Designing a minibinder for the arabinose operon regulatory protein

The surface this binder covers on the arabinose operon regulatory protein of Enterobacterales is mostly helical. It offers a small nonpolar patch of isoleucine, leucine, proline and alanine, accompanied by polar and charged side chains and a tyrosine. The binder, a 77-residue helical miniprotein, meets it mainly with its first two helices.

Target sequence: MIEACQYVTNHLASEVKIEEVARHVCLSPSRLAHLFREQMGVNLLRWREDQRVIRAKLLLQTTQEPIASVGREVGYDDQLYFSRVFRKRVGVSPSDFRRRNQDAHDSLAAQTAWPLARSAIS

Starting binder sequence: MSREERRQREEFERLIEKLRKRYERAKRKGDIRALKRAAQDAIDLSEYMGDAQPEALAEGMKLAEEVKEVIEELRRQ

In silico complex, binder last:
């Protein structure tokens, strides 16, 4: 299953089918579906959706790319579908998530920048 | 329906059709081992879709039940 997860992650934005992943790891599609759920606790499509959402959160927090572009970059070419998936998994829309996190980031940065020299202790 | 959902459904339909052909061959031969594998494969493929496509899940589970009935019929003979 480690190889299957790596393959999916390496092609996260692509239309990757279970048949393609199964060929890569030398399993039938049914056997891959069974083992993936058994070992990962969720099915392959749900796991990929989770990874796409994780990467979308990062892009929303660290870039100003349009929401539709973030969606495409993580593998959703329909912005409405991306927004529905994201809201289902995160609890808020992508634009609300970005606004809340960038507002918090800007507020924290203002607090840390004004009176403080940045000192990082690892 | 999104493009992603349509692609997933089309892949599921192809896999179920291949499985149905395998099931029909196993049924003609009375091959209980192959029928058991086909029933489990139907369950596994149905769960691959998960909650994302309830109709596909229901279709695969219905096939699994159909195959189980054939197994029981063959065991009575």
């Amino acid at each position: 299953m480690i190889e299957a997860c790596q393959y999916v992650t390496n092609h996260l934005a692509s239309e990757v089918k279970i048949e393609e992943v199964a060929r890569h790891v030398c399993l039938s599609p049914s056997r891959l579906a069974h083992l993936f759920r058994e070992q990962m606790g969720v099915n392959l499509l749900r796991w990929r959706e989770d990874q796409r959402v994780i990467r979308a959160k990062l892009l929303l927090q660290t870039t100003q790319e349009p929401i539709a572009s973030v969606g495409r970059e993580v593998g959703y070419d329909d912005q409405l579908y991306f927004s529905r998936v994201f809201r289902k998994r995160v609890g808020v829309s992508p634009s609300d998530f970005r606004r809340r996190n960038q507002d918090a980031h800007d507020s924290l940065a203002a607090q840390t920048a004004w009176p403080l020299a940045r000192s990082a202790i690892s | 329906m999104s493009r992603e959902e349509r692609r997933q459904r089309e892949e599921f339909e192809r896999l179920i059709e291949k499985l149905r052909k395998r099931y029909e061959r196993a049924k003609r031969k009375g091959d209980i081992r192959a029928l058991k594998r086909a029933a489990q494969d139907a369950i596994d493929l149905s769960e691959y879709m998960g909650d994302a496509q309830p109709e596909a899940l229901a279709e695969g589970m219905k096939l699994a039940e159909e195959v189980k009935e054939v197994i029981e019929e063959l065991r009575r003979q």

All structures and binding effects described here are computed estimates, with no experimental test behind them. A script picks the substitutions and applies them to the current lead, meaning the best design so far, beginning with the starting binder.

Design 1. On binder helix 2, D41 rests against target S30, L45 against target P29 and S30, and E47 pairs with target R37 while making a backbone hydrogen bond to target N43. How would D41→Y/L45→A/E47→D change engagement with the target? Result: Predicted engagement weakens sharply. No reliable bound arrangement emerges. Trimming the leucine may remove useful packing, and tyrosine may crowd the serine, but the effects cannot be separated.

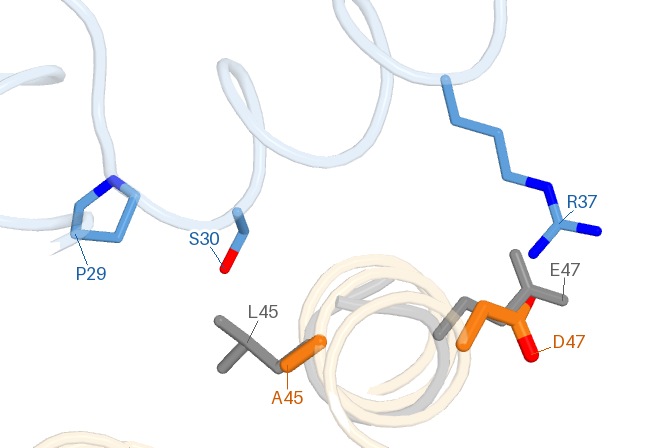
Binder E47→D/L45→A overlaid on the lead's pose, with old side chains in gray, new ones in orange, and target P29, S30 and R37 in blue. Here and below, any dashes link polar atoms that lie close in one sampled model; the text follows the consensus of the predictions, so the two can differ.

Design 2. On binder helix 1, R3 has no steady partner and R7 forms a salt bridge with target E15. Binder E11 touches target K17 and hydrogen-bonds to the backbone of target I18 and E19. Does R3→N/R7→Y/E11→A improve on the current lead? Result: No, predicted binding declines steeply. The binder's placement becomes uncertain, plausibly because tyrosine lacks arginine's charge and alanine's side chain cannot accept hydrogen bonds.

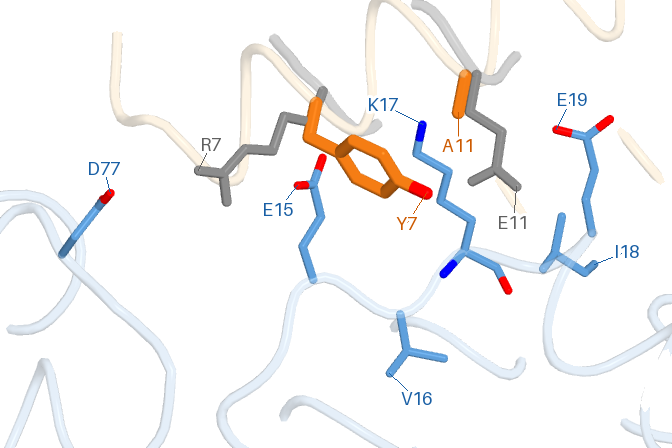
Binder E11→A/R7→Y overlaid on the lead's pose, near target E15 through E19 and D77.

Design 3. Binder E4 pairs with target R48 and R52, binder E11 holds the target backbone, and binder Y48 lies against target I18 and L45. What is the net effect of E4→D/E11→Y/Y48→L? Result: A large net loss in predicted binding. There is no dependable complex to inspect. Shortening one glutamate and replacing another may undo the polar attachments of helix 1, though no single substitution can be blamed.

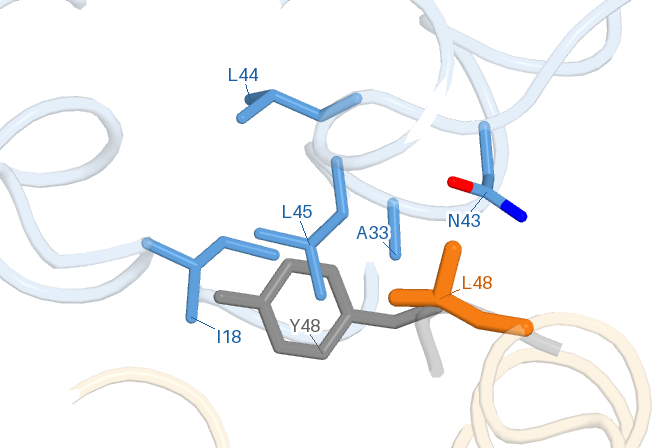
Binder Y48→L overlaid on the lead's pose, among target I18, A33, N43, L44 and L45.

Design 4. Binder S2 touches target Y81, binder E11 reaches the backbone of target I18 and E19, and binder E47 pairs with target R37. How would S2→T/E11→D/E47→K change engagement? Result: Modelled engagement weakens. The binder finds no well-defined position. Aspartate may fall short of the backbone, while lysine would put a positive charge beside the target's arginine.

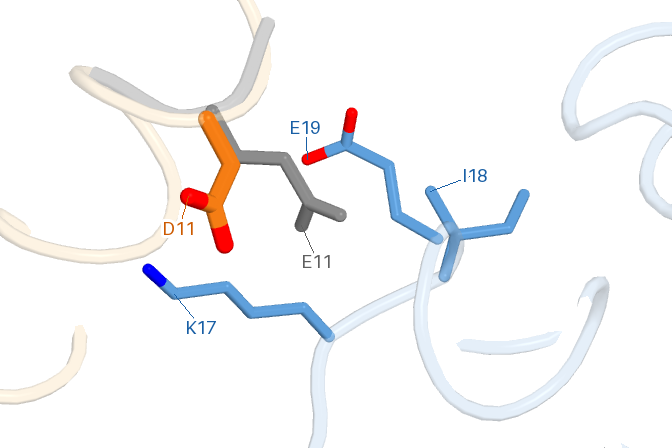
Binder E11→D overlaid on the lead's pose, beside target K17, I18 and E19.

Design 5. Binder L57 sits on helix 3 and makes no steady contact with the target. Does L57→Y improve binding over the current lead? Result: Yes, predicted binding improves greatly, and this design becomes the lead. The tyrosine has no lasting target contact either, although binder E47 now packs against target R37. That hardly explains so large a gain. One possibility is that the aromatic ring steadies the binder's own helices.

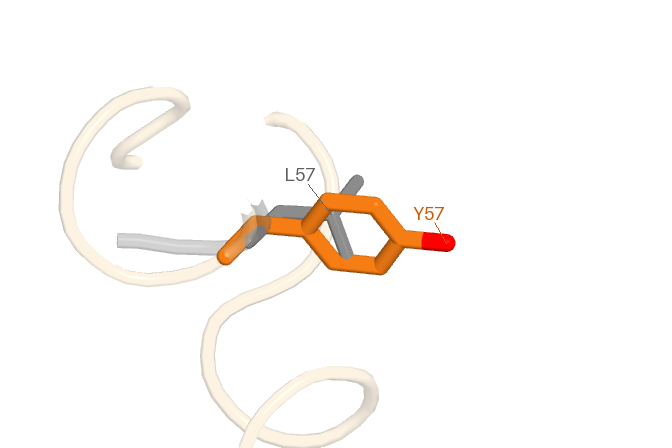
Binder L57→Y, with no target residue close enough to be drawn.

Design 6. Binder D41 touches target S30, binder Y48 covers target I18 and L45, and A52, in a binder loop, has no regular partner. What is the net effect of D41→E/Y48→L/A52→E? Result: A net gain in predicted binding, and all three substitutions carry forward. Binder E41 still meets target S30, and binder L48 adds target A33 to the tyrosine's contacts. Binder E52 forms a salt bridge with target K88, despite lying near the like-charged target E49. A closer nonpolar fit and the new charge pair may both contribute.

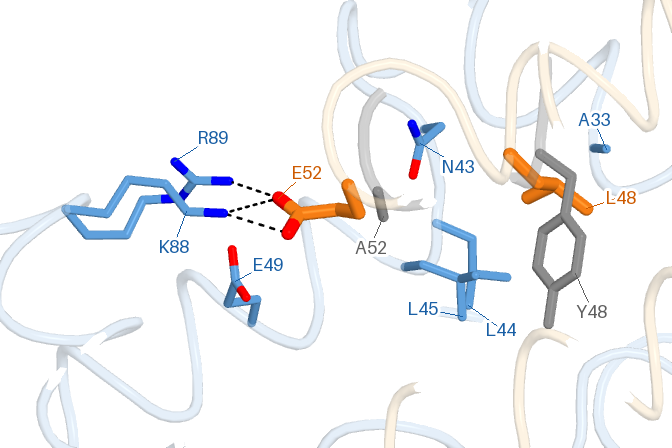
Binder Y48→L/A52→E with target residues including A33, L45, E49, K88 and R89.

Design 7. Target E19 is a meeting point for helix 1: binder E11 bonds to its backbone, binder R14 pairs with its charge, and binder L15 leans on it and on target P29. How would E11→D/R14→A/L15→F change engagement? Result: Engagement is predicted to weaken greatly. The complex is too uncertain to assign contacts. A shorter acid, a missing positive charge and a bulky ring could each disturb this cluster.

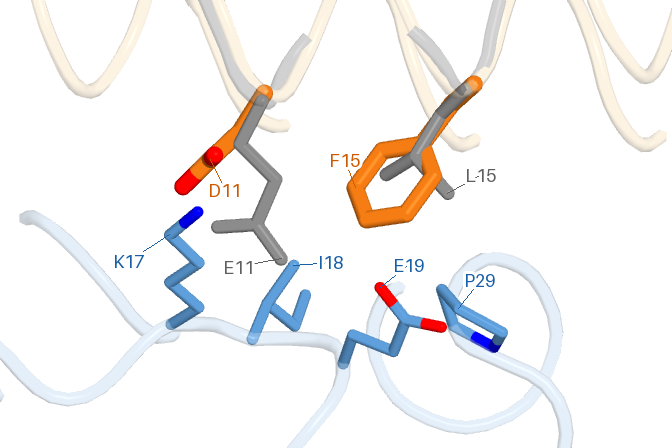
Binder E11→D/L15→F beside target K17, I18, E19 and P29.

Design 8. Binder E11 packs against target K17 and I18 and bonds to the backbone of target I18 and E19, but also sits near the negative side chain of E19. Does the uncharged replacement E11→M improve binding? Result: No, computed binding declines. Methionine keeps only the contact with target I18, and binder K18 loses its salt bridge to target E19. The glutamate's hydrogen bonds appear to be worth more than relief from charge repulsion.

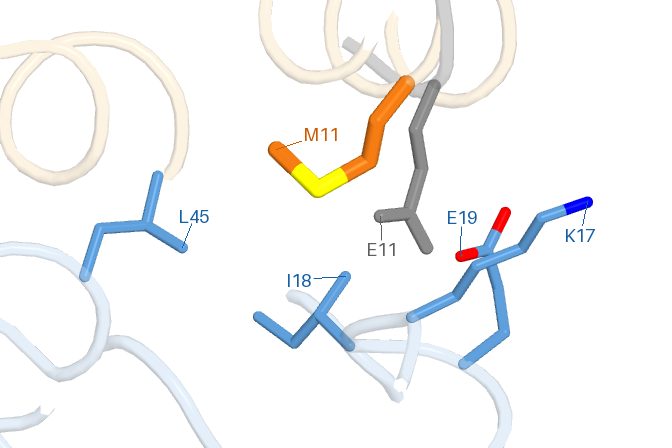
Binder E11→M with target K17, I18, E19 and L45.

Design 9. Binder E11 grips the target backbone, binder L48 nestles against target I18, A33 and L45, and binder E52 pairs with target K88. What is the net effect of E11→T/L48→G/E52→D? Result: A heavy net loss in modelled binding. No clear docking position remains. Each substitution shortens or removes a side chain, so several partners may fall out of reach, and glycine may also loosen helix 2.

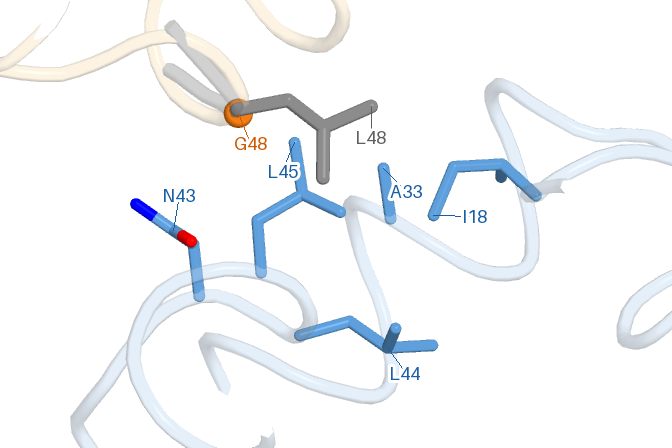
Binder L48→G overlaid on the lead's pose, among target I18, A33, N43, L44 and L45.

Design 10. Binder R7 and D51 form salt bridges with target E15 and R46, respectively, while binder E47 contacts target R37 and N43. How would R7→K/E47→Q/D51→Q change engagement? Result: Predicted engagement is much weaker. The binder shifts on the surface. Its K7 touches target E15 without a salt bridge, its Q47 keeps the earlier contacts, and its Q51 has no steady partner. Lost charge pairing is a likely cause.

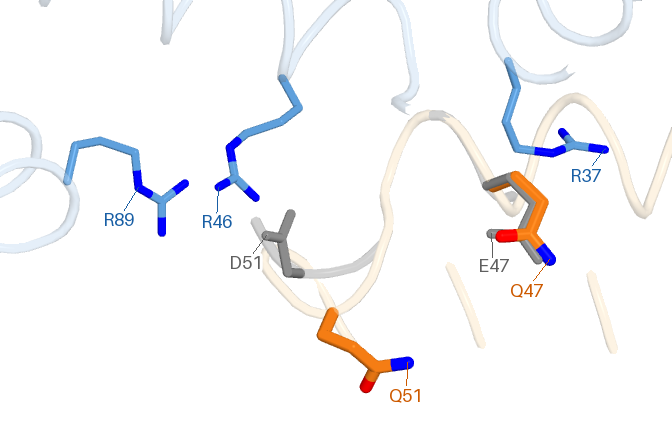
Binder E47→Q/D51→Q with target R37, R46 and R89.

Design 11. Along binder helix 1, Q8 touches target L45, E11 bonds to the target backbone, and R14 pairs with target E19. Does Q8→G/E11→S/R14→Q improve on the current lead? Result: No, expected binding falls a long way. The binder cannot be placed with confidence. Serine can form hydrogen bonds but probably lacks the reach, while glutamine gives up a charge and glycine tends to destabilize helices.

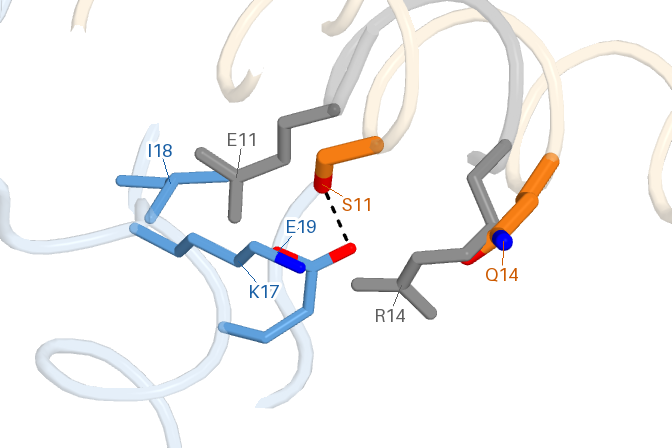
Binder E11→S/R14→Q beside target K17, I18 and E19.

Design 12. Binder L15, within helix 1, rests on target E19 and P29. What is the net effect of L15→P? Result: A large net loss in computed binding. The model yields no trustworthy complex. Proline lacks both leucine's reach and the backbone hydrogen that a helix uses for bonding, so lost packing, a distorted helix or both could be responsible.

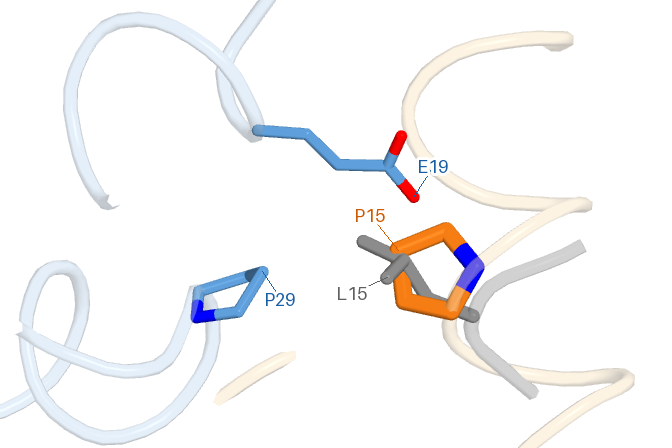
Binder L15→P next to target E19 and P29.

Design 13. The lead still has binder L15 against target E19 and P29. How would L15→A, which introduces a small, helix-friendly residue, change engagement? Result: Modelled engagement weakens severely. Again the binder has no settled position. Since alanine suits a helix, backbone distortion is unlikely to explain both results at this site. The simpler inference is that the interface needs leucine's nonpolar bulk here.

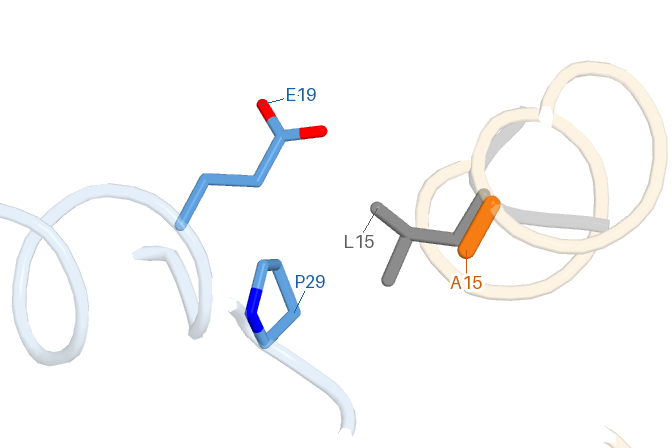
Binder L15→A next to target E19 and P29.

Design 14. Binder A38 on helix 2 and A58 on helix 3 have no steady target contacts, while binder E47 lies against target R37 and makes a backbone hydrogen bond to target N43. Does A38→V/E47→D/A58→R improve binding? Result: Yes, predicted binding improves, making this the new lead. Binder D47 keeps the hydrogen bond and forms a salt bridge with target R37, while binder V38 and R58 gain no target partners. Elsewhere, binder E41 gains a hydrogen bond to target S30 and binder L45 picks up target P29, though binder D51 loses its pairing with target R46. Helix 2 may sit more snugly, but the credit belongs to the set.

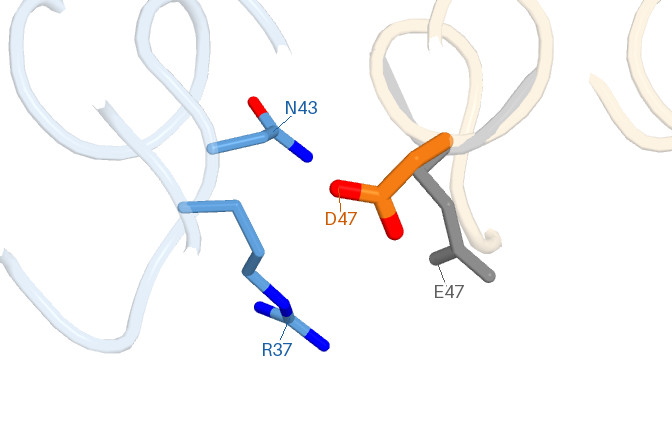
Binder E47→D with target R37 and N43.

Design 15. On binder helix 2, D44 lies against target S30 and H34 and hydrogen-bonds to the histidine. What is the net effect of D44→T? Result: A large net loss in predicted binding. Threonine touches target A33 and H34 without the hydrogen bond. Binder L48 gains contact with target N43, but binder L45 loses target P29 and S30. The aspartate therefore seems both to supply a polar link and to keep its neighbor seated.

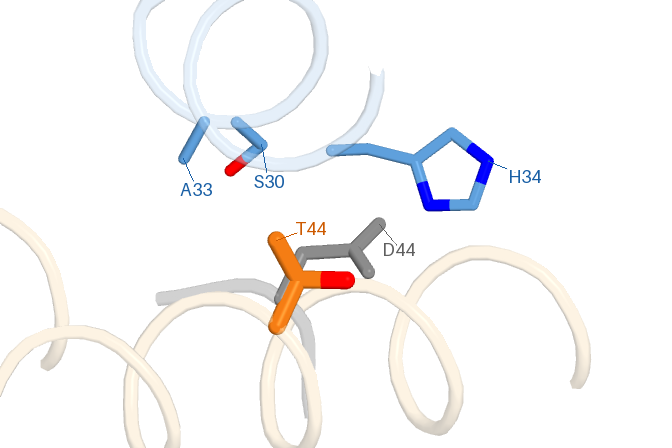
Binder D44→T beside target S30, A33 and H34.

Design 16. Binder E11 bonds to the target backbone, binder L15 meets target E19 and P29, and binder D44 bonds to target H34. How would E11→L/L15→Y/D44→H change engagement? Result: Computed engagement drops sharply. No convincing bound structure appears. Each position has already proved sensitive on its own, and here lost hydrogen bonds may combine with crowding from the larger rings.

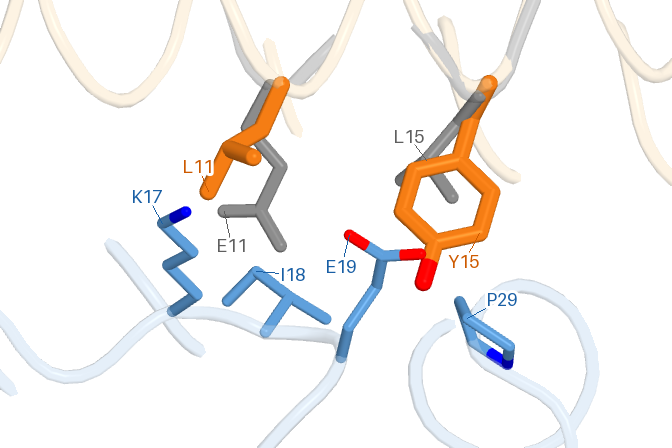
Binder E11→L/L15→Y overlaid on the lead's pose, near target K17, I18, E19 and P29.

Design 17. Binder E4 pairs with target R48 and R52 and touches target Y81. Binder E11 and K18 engage the backbone and the charge of target E19, respectively. Does E4→R/E11→D/K18→Y improve on the current lead? Result: No, predicted binding declines greatly. The binding geometry is left unresolved. The new arginine would probably be repelled by the target's arginines, and the other substitutions may loosen the hold around target E19.

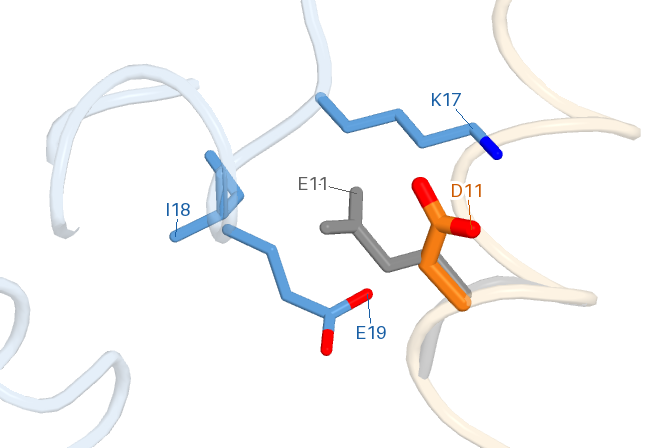
Binder E11→D overlaid on the lead's pose, beside target K17, I18 and E19.

Design 18. On binder helix 1, the polar Q8 rests against the nonpolar target L45. What is the net effect of Q8→L? Result: Essentially no net effect on predicted binding, so the lead keeps its glutamine. Leucine touches the same target residue. Binder E4 loses contact with target Y81, while binder R14 no longer sits near the like-charged target K17. These changes may offset each other, or the two side chains may simply cover this spot equally well.

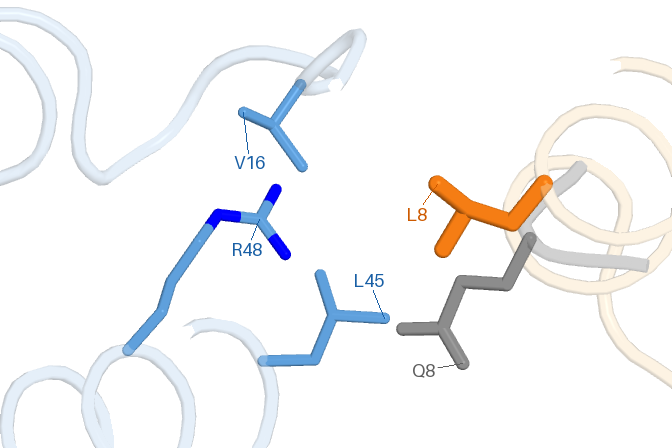
Binder Q8→L with target V16, L45 and R48.

Design 19. Binder D47 engages target R37 and N43, binder L48 covers target I18, A33 and L45, and binder Y57 has no steady target contact. How would D47→K/L48→G/Y57→R change engagement? Result: Engagement is predicted to be far weaker, and the lead stands. The variant has no reliable placement. Charge repulsion at target R37 and an uncovered nonpolar patch are plausible causes, as is losing any indirect support from the tyrosine.

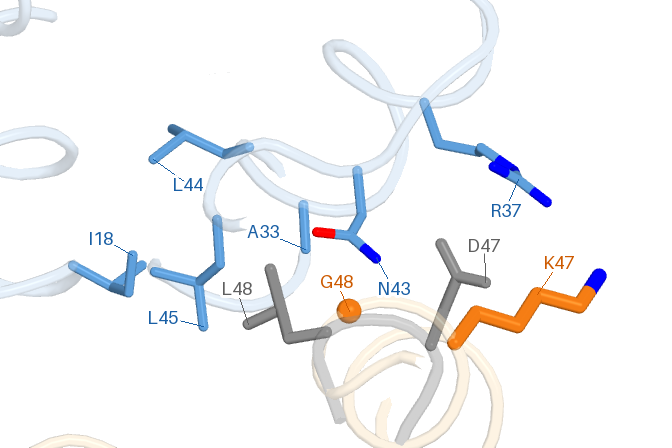
Binder L48→G/D47→K overlaid on the lead's pose, with target residues including I18, A33, R37, N43 and L45.

The best design overall is design 14, which is predicted to bind far better than the starting binder. It carries A38→V/D41→E/E47→D/Y48→L/A52→E/L57→Y/A58→R, accumulated from designs 5, 6 and 14.

Final binder sequence: MSREERRQREEFERLIEKLRKRYERAKRKGDIRALKRVAQEAIDLSDLMGDEQPEAYREGMKLAEEVKEVIEELRRQ

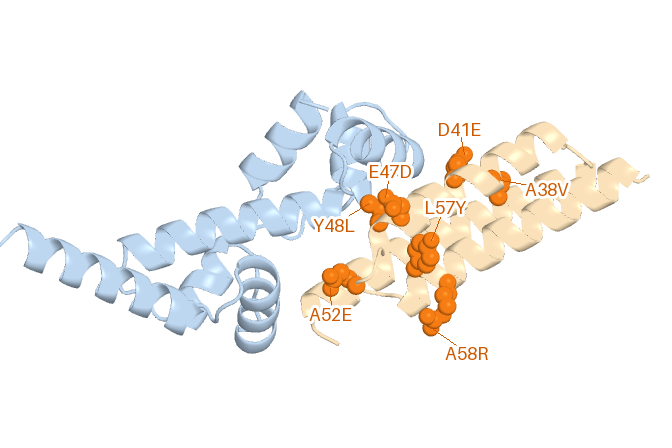
The final complex, with the target in pale blue, the binder in pale orange, and side chains that differ from the start as orange spheres.

So what does this target want from a binder? On helix 1, the predictions favor a glutamate at position 11 to reach the backbone of target I18 and E19, and a leucine at 15 to cover target E19 and P29. Every design that replaces either fares worse, including those with single substitutions. Binder position 8 accepts glutamine or leucine. The modelled interface also matches charges, with binder E4 facing target R48 and R52, binder R7 facing target E15 and D77, and binder K18 facing target E19, though none of these is tested alone.

On helix 2 and beyond, the predictions favor an aspartate at binder position 44 to bond with target H34, beside a leucine at 45 against target P29 and S30. Grouped substitutions also support a glutamate at 41 for target S30, an acid at 47 for target R37, a leucine at 48 for target I18, A33 and L45, and a glutamate at 52 for target K88 and R89. Tyrosine at binder position 57 is strongly favored over leucine, for reasons the contacts leave open.

The predictions argue against shrinking the binder's interface leucines, putting glycine or proline into its contact helices, placing positive charges opposite the target's arginines, and giving up the hydrogen-bonding acids at binder positions 11 and 44.